Client: The target is the quinolone resistance protein from Planococcaceae: MPKIIEPSQHYLTTFENEEIMLEEIEANSLLKGCQIDCRFGTRQLNEVKFENCVFLTDDFTNMEFLDVIFAKCDLSNCNFAESVFYRVKFDTCKLIGSSFFRTQLKNVELLDCLLNYGTFSESKMNAVAFKDGQLNESTLQDVKLTQVTFQGMELNAADFSDTNLKGIDLSSCYFEQINLDPTLAKGLSIRHDQATAIVAILGINIQ

The starting minibinder is: SAEERARAAARKLAPILRFWRNFSKEQRKLVFEIQKFYFQGLEGNEELRQKYIAEARRLREEDPRRAAAFDEILEILR

This is the structural model for those sequences.
């Protein structure tokens, strides 16, 4: 596990069961069970925790998330494209079909998250941990992986084509099928029983 | 449901994502917009669909070497 710098958690204000505009959220805020909407767009969130919130907006493009925690949130089919994440945690979130296209992630933990059918294509990751979640049928094409771990992840039919996997360890993960470039897999670690899925990429029949 | 929409969108787009390395930066932007179109449930918006069809046809004409990839895009948008 890489050392992940956790988000700062010094909350000065708590909102409970309120309707709040995203652009009105002050730094150091804890939001519990709130409905979050967005009227004019916002570019930054700083030291904010969303706990069990409902999001009425799905456009999180071109944003900066600094010291942010999403806990038990449904962020499915949300668009985070071109956003920057510094010290962010997604804890037990639904992110099904969500896009992290062309994002930058540094010190990010995705714990117990459902990320199926989504994308991280063309993202840059530095000190990122995926743990105990699902990335089935997701795309991670052309991703720069620096100090990135996948622990206990479901990765069935995940697509790592054009992504350099040197130093990546998938031996704690689960997949029957996976897509990757063998020429970029030098230094990848797998379990013995995962080898058939890798060989199948070459079109070799295994009886 | 949100999961059913995401699954259907992902599987619908899979054929064009195999051309990912072959697309230029502008072409990848169009692919991303089409991905957004299906993942956000906008496929009933006929005006937006025609906009993407027109853009795909324009890019196809500008880059005949990638015509097969754009033919897949146009098929998906039908």
């Amino acid at each position: 596990m890489p050392k992940i710098i956790e988000p700062s958690q010094h909350y000065l204000t708590t909102f409970e069961n309120e309707e709040i505009m995203l652009e009105e959220i002050e730094a150091n805020s804890l939001l519990k069970g709130c409905q979050i909407d967005c009227r004019f767009g916002t570019r930054q969130l700083n030291e904010v925790k969303f706990e069990n919130c409902v999001f009425l907006t799905d456009d999180f493009t071109n944003m900066e998330f600094l010291d942010v925690i999403f806990a038990k949130c449904d962020l499915s089919n949300c668009n985070f494209a071109e956003s920057v994440f510094y010290r962010v945690k997604f804890d037990t979130c639904k992110l099904i079909g969500s896009s992290f296209f062309r994002t930058q992630l540094k010190n990010v933990e995705l714990l117990d998250c459902l990320l199926n059918y989504g994308t991280f294509s063309e993202s840059k990751m530095n000190a990122v941990a995926f743990k105990d979640g699902q990335l089935n049928e997701s795309t991670l094409q052309d991703v720069k992986l620096t100090q990135v771990t996948f622990q206990g992840m479901e990765l069935n039919a995940a697509d790592f084509s054009d992504t350099n996997l040197k130093g990546i360890d998938l031996s704690s993960c689960y997949f029957e099928q996976i897509n990757l470039d063998p020429t970029l897999a030098k230094g990848l670690s797998i379990r013995h029983d995962q080898a058939t899925a890798i060989v199948a990429i070459l079109g070799i029949n295994i009886q | 449901s949100a999961e059913e929409r995401a699954r259907a969108a992902a599987r619908k787009l899979a054929p064009i994502l195999r051309f990912w390395r072959n697309f230029s930066k502008e072409q990848r932007k169009l692919v991303f917009e089409i991905q957004k179109f299906y993942f956000q449930g906008l496929e009933g918006n006929e005006e937006l669909r025609q906009k993407y069809i027109a853009e795909a046809r324009r890019l196809r004409e500008e880059d005949p070497r990638r015509a097969a990839a754009f033919d897949e895009i146009l098929e998906i948008l039908r």

Consultant: Every structure and outcome here comes from computational prediction, not from measurement.

Client: Does W20->Q in the binder weaken or strengthen binding?

Consultant: It weakens predicted binding sharply. W20, on the binder's first helix, rests against the target's F101, E122 and Q141. With glutamine there is no reliable binding pose, which suggests that the broad ring helps seat the binder.

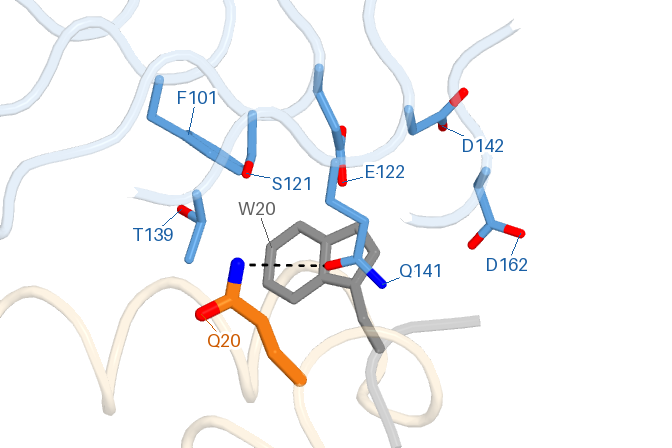
W20->Q, with the old side chain gray, the new one orange, and target residues including F101, E122 and Q141 blue. Dashes in these pictures mark polar contacts in a single prediction; only those that persist from model to model count as bonds in the text.

Client: In what direction, if any, would F19->L + W20->Q + K51->E move binding?

Consultant: Downward, in the prediction. Q20 hydrogen-bonds to target Q141 but loses the tryptophan's packing, while binder L17 gains contact with target T139. Positions 19 and 51 make no lasting target contact before or after, so it is unclear why this mutant suffers less than W20->Q alone.

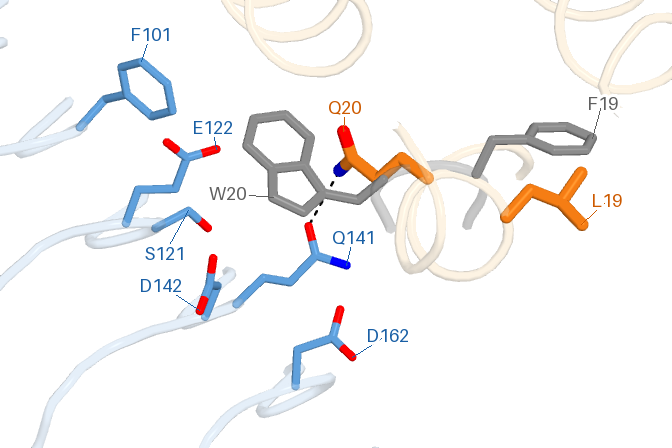
W20->Q and F19->L, with target F101, E122 and Q141.

Client: Does A2->L hurt binding?

Consultant: Yes, predicted binding suffers badly. The backbone of A2 hydrogen-bonds to target N77, and the mutant cannot be placed with confidence. Leucine has the same backbone, so its bulk is the likely problem.

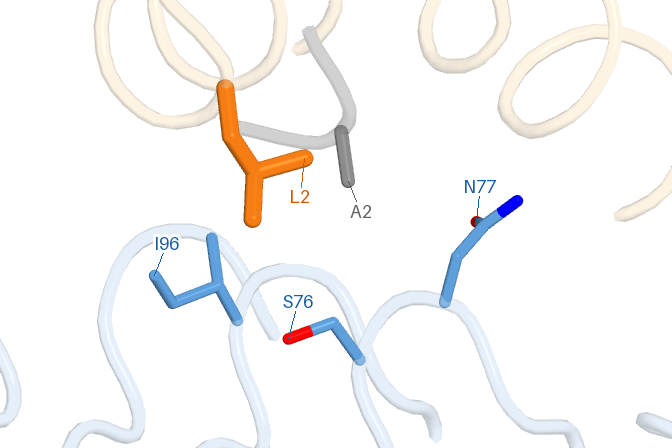
A2->L, with target S76, N77 and I96.

Client: Is binding weaker or stronger with E3->D + R5->H + F39->Y?

Consultant: Much weaker, as modelled. Originally, E3 lies against target I96, R5 grazes target N77, and F39, on the second helix, covers target G97 and Y117. The mutant has no dependable pose, and no single replacement can be blamed.

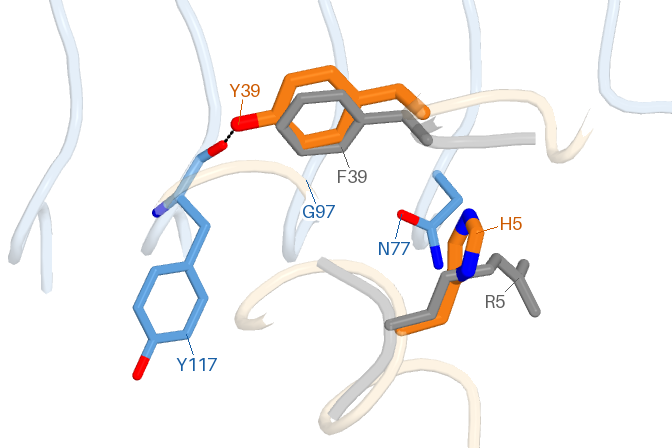
F39->Y and R5->H, with target N77, G97 and Y117.

Client: Which way, if any, does E3->N + A6->E move binding?

Consultant: Steeply downward, with no trustworthy pose predicted. E3 and A6 both touch target I96, and A6 also meets target Y117. A charged glutamate may fit poorly in that snug spot, though E3->N could contribute.

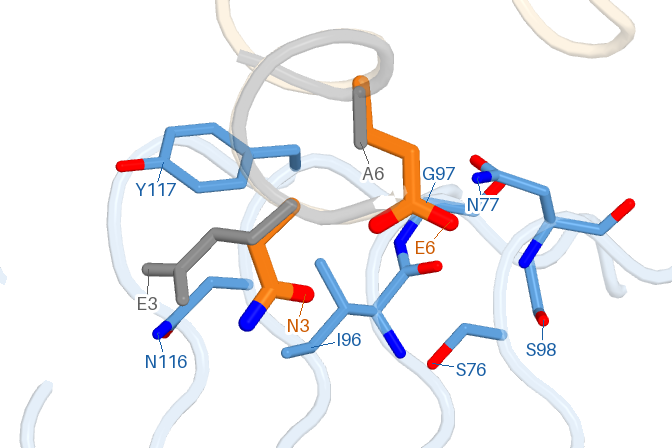
A6->E and E3->N laid onto the earlier design's pose, with target I96 and Y117.

Client: Does A6->L + A10->Q harm binding?

Consultant: Yes, severely, according to the prediction, and the binder's placement becomes uncertain. Both alanines sit against target Y117. Their small size probably lets the first helix approach closely.

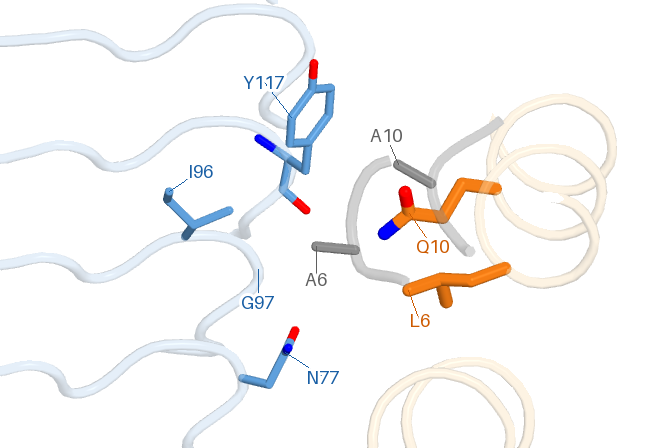
A6->L and A10->Q laid onto the earlier design's pose, with target I96 and Y117.

Client: Does E3->R + R7->K + Y52->F weaken or strengthen binding?

Consultant: It greatly weakens computed binding, leaving no convincing pose. The replacements alter E3's contact with target I96 and R7's packing and hydrogen bond with target Y117. Those seem likelier causes than the change at Y52, on the third helix, which has no steady target partner.

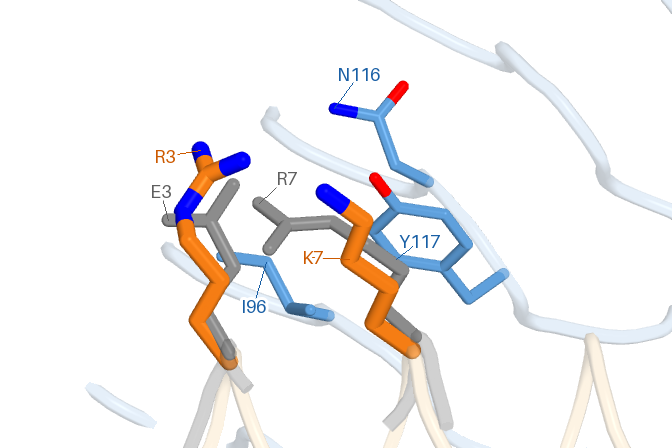
E3->R and R7->K, with target I96, N116 and Y117.

Client: In what direction, if any, would F32->H move binding?

Consultant: Upward, by a large predicted margin. F32, on the second helix, lies against target A81 and F101. Histidine keeps the F101 contact and both touches and hydrogen-bonds to target S99, so a polar ring appears to suit this partly polar patch. Binder W20, K25 and K36 also gain contacts with target S121, R102 and N79, respectively. This mutant replaces the starting sequence as the working design.

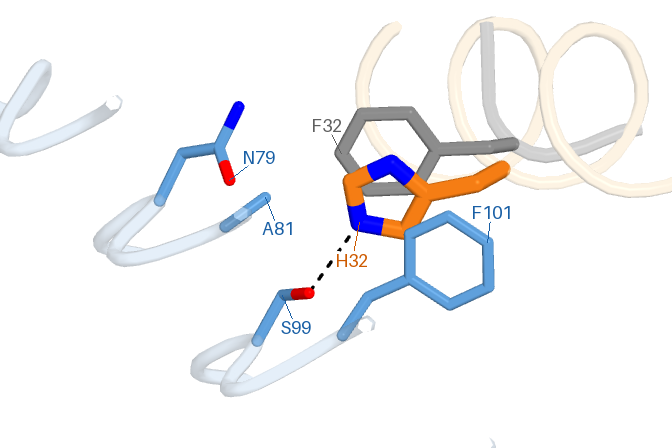
F32->H, with target A81, S99 and F101.

Client: Does R7->K + W20->Q + F39->Y hurt the working design?

Consultant: Yes, it hurts predicted binding considerably. K7 still touches target Y117 but loses the hydrogen bond, while Y39 adds one to that residue's backbone. Q20 trades broad packing for a hydrogen bond to target Q141, plausibly a major cost given the earlier W20->Q result.

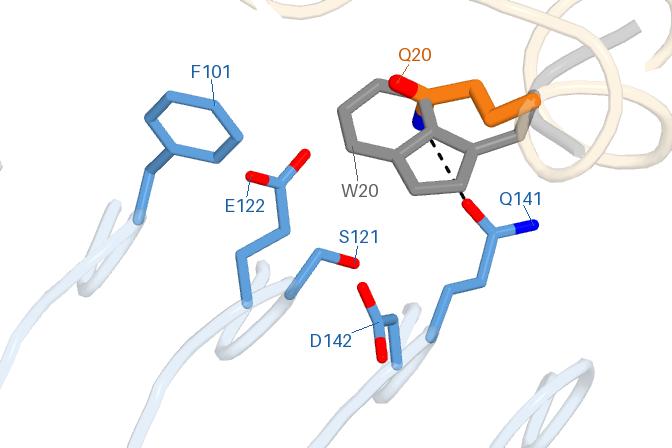
W20->Q, with target F101, S121, E122 and Q141.

Client: Is binding weaker or stronger with R11->Q + W20->Q + H32->F?

Consultant: Far weaker in the model, which finds no reliable pose. The mutant gives up R11's salt bridge to target E137, the W20 ring and H32's hydrogen bond to target S99 all at once.

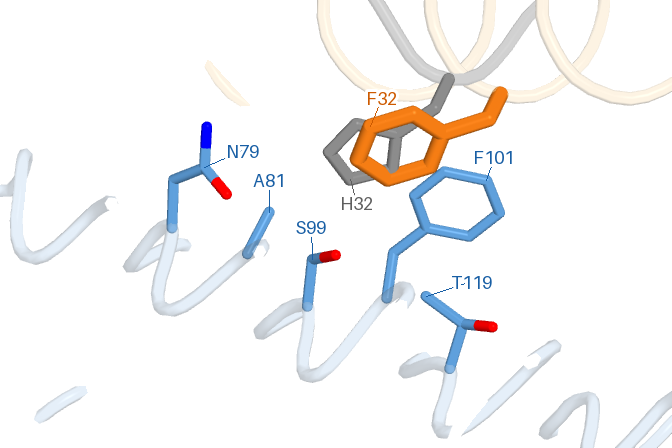
H32->F, with target A81, S99 and F101.

Client: Which way, if any, does R11->P move binding?

Consultant: Sharply downward, as predicted. The salt bridge to target E137 disappears, and binder A2, A6 and Q40 lose contacts with target N77, I96 and D58, respectively. Proline may distort the first helix as well as removing the charge.

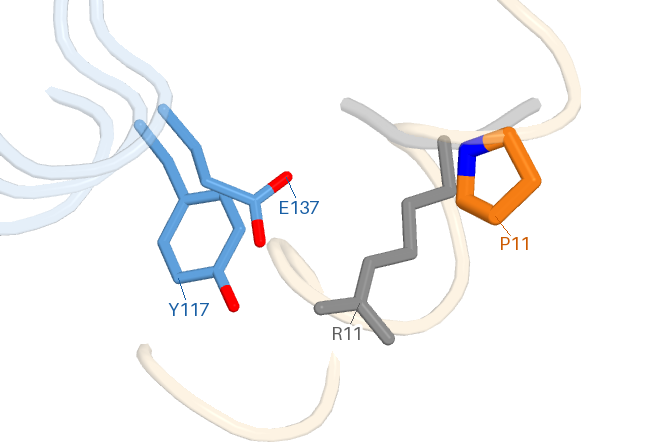
R11->P, with target Y117 and E137.

Client: Does W20->Q + H32->F + F39->R hurt binding?

Consultant: Yes, modelled binding falls a long way, and the binder shifts. Q20 only brushes the target, F32 sits against target N77, C78, N79 and S99, and R39 meets N77. Binder A2, E3 and A6 lose their hold on target N77 and I96. Binder K36 gains a salt bridge to target D58, but binder R28 approaches the target's similarly charged R102.

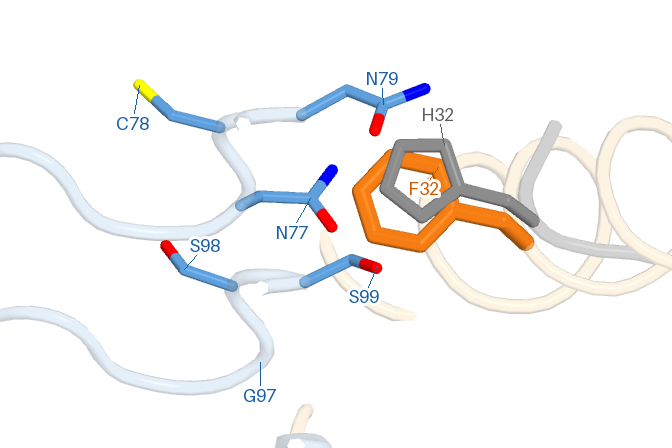
H32->F, with the old binder laid onto the new pose, and target N77, C78, N79 and S99.

Client: Does L17->K + R66->N weaken or strengthen binding?

Consultant: It strengthens predicted binding. L17, on the first helix, offers a backbone hydrogen bond to target Q141, whereas K17 reaches target D159 and forms a salt bridge. Binder W20 and R21 lose packing against target E122 and D162, respectively. Loop position 66 has no lasting target contact either way, so the new charge pair is the likelier cause, though it is not tested alone. Both replacements enter the working design.

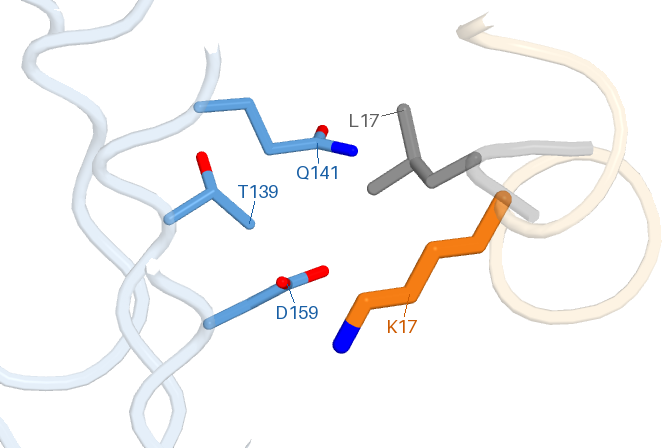
L17->K, with target T139, Q141 and D159.

Client: In what direction, if any, would Q35->F + K36->M + F39->V move binding?

Consultant: Upward, by the prediction. On the second helix, F35 reaches target T119, where glutamine had no steady partner. M36 keeps lysine's packing against target N79 and S99 but loses its hydrogen bond to the G97 backbone. V39 leaves target G97 for N77, with packing and a backbone hydrogen bond. Binder K17 also gains hydrogen bonds to target T139 and Q141. Better nonpolar fit may explain the gain, but the contributions cannot be separated. All three join the working design.

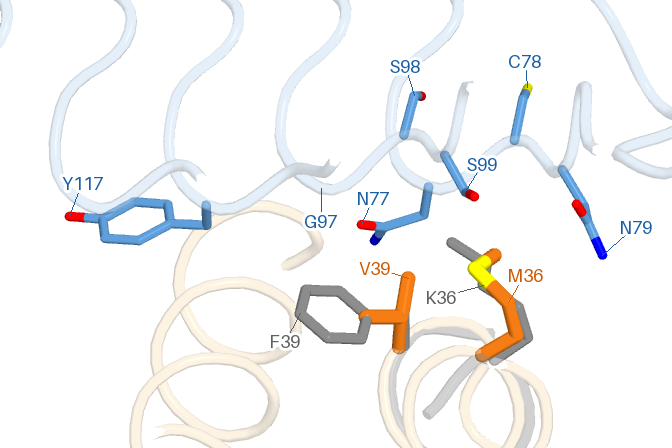
K36->M and F39->V, with target N77, N79, G97 and S99.

Client: Does E3->Q hurt binding?

Consultant: No, predicted binding is essentially unchanged. Glutamine rests on target I96 as glutamate does, suggesting that this contact needs no charge. Binder V39 loses its backbone hydrogen bond to target N77. The working design keeps E3.

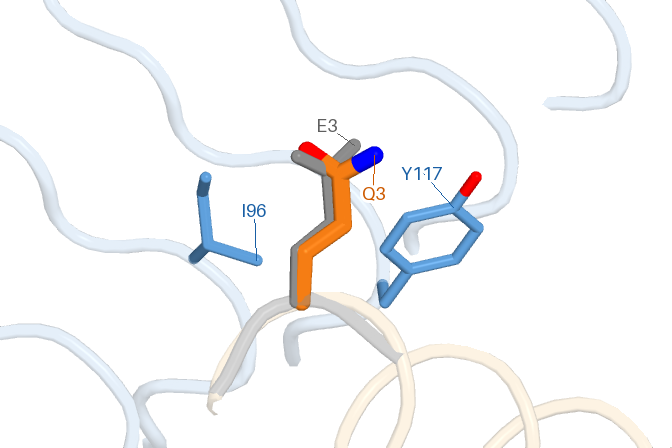
E3->Q, with target I96 and Y117.

Client: Does K17->T weaken or strengthen binding?

Consultant: Neither; computed binding is steady. Threonine loses the contacts with target T139, keeps the backbone hydrogen bond to Q141, and swaps the D159 salt bridge for a hydrogen bond. A neutral polar partner for D159 may therefore be enough. The working design keeps K17.

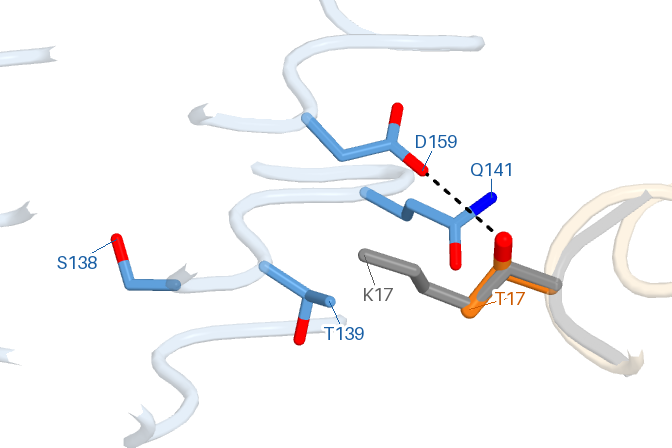
K17->T, with target T139, Q141 and D159.

Client: Which design comes out best overall?

Consultant: The one carrying L17->K + F32->H + Q35->F + K36->M + F39->V + R66->N. It has a confidently modelled interface and is predicted to bind far better than the start: SAEERARAAARKLAPIKRFWRNFSKEQRKLVHEIFMFYVQGLEGNEELRQKYIAEARRLREEDPRNAAAFDEILEILR

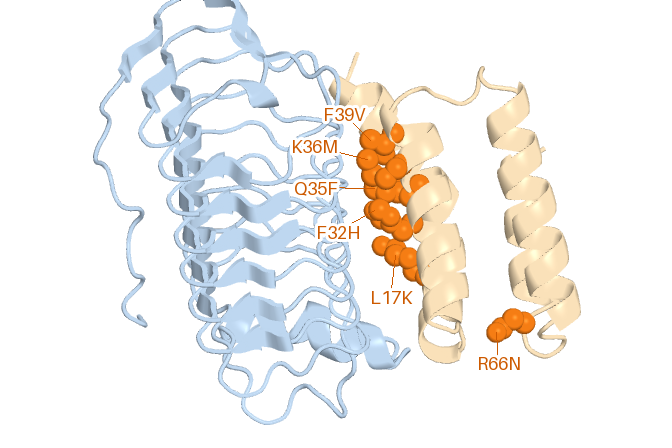
The whole final complex, with the target pale blue, the binder pale orange, and side chains that differ from the start as orange spheres.

Client: What does this target want from a binder?

Consultant: The predictions favor two helices sharing the interface. On the first, they favor small residues at 2, 6 and 10 against target N77, I96 and Y117, with glutamate or glutamine at 3 and arginine at 7. Tryptophan at 20 covers target F101, E122 and Q141, and lysine or threonine at 17 engages target D159.

On the second, they favor histidine at 32, bridging target S99 and F101, and the nonpolar F35, M36 and V39 as a set. Binder arginines match the target's acidic residues: R11 with E137, R21 with D162 and D181, and R28 with E122 and D142.

They argue against glutamine at 20, proline at 11 and leucine at 2, and, on the weaker evidence of combined replacements, against larger side chains at 6 and 10.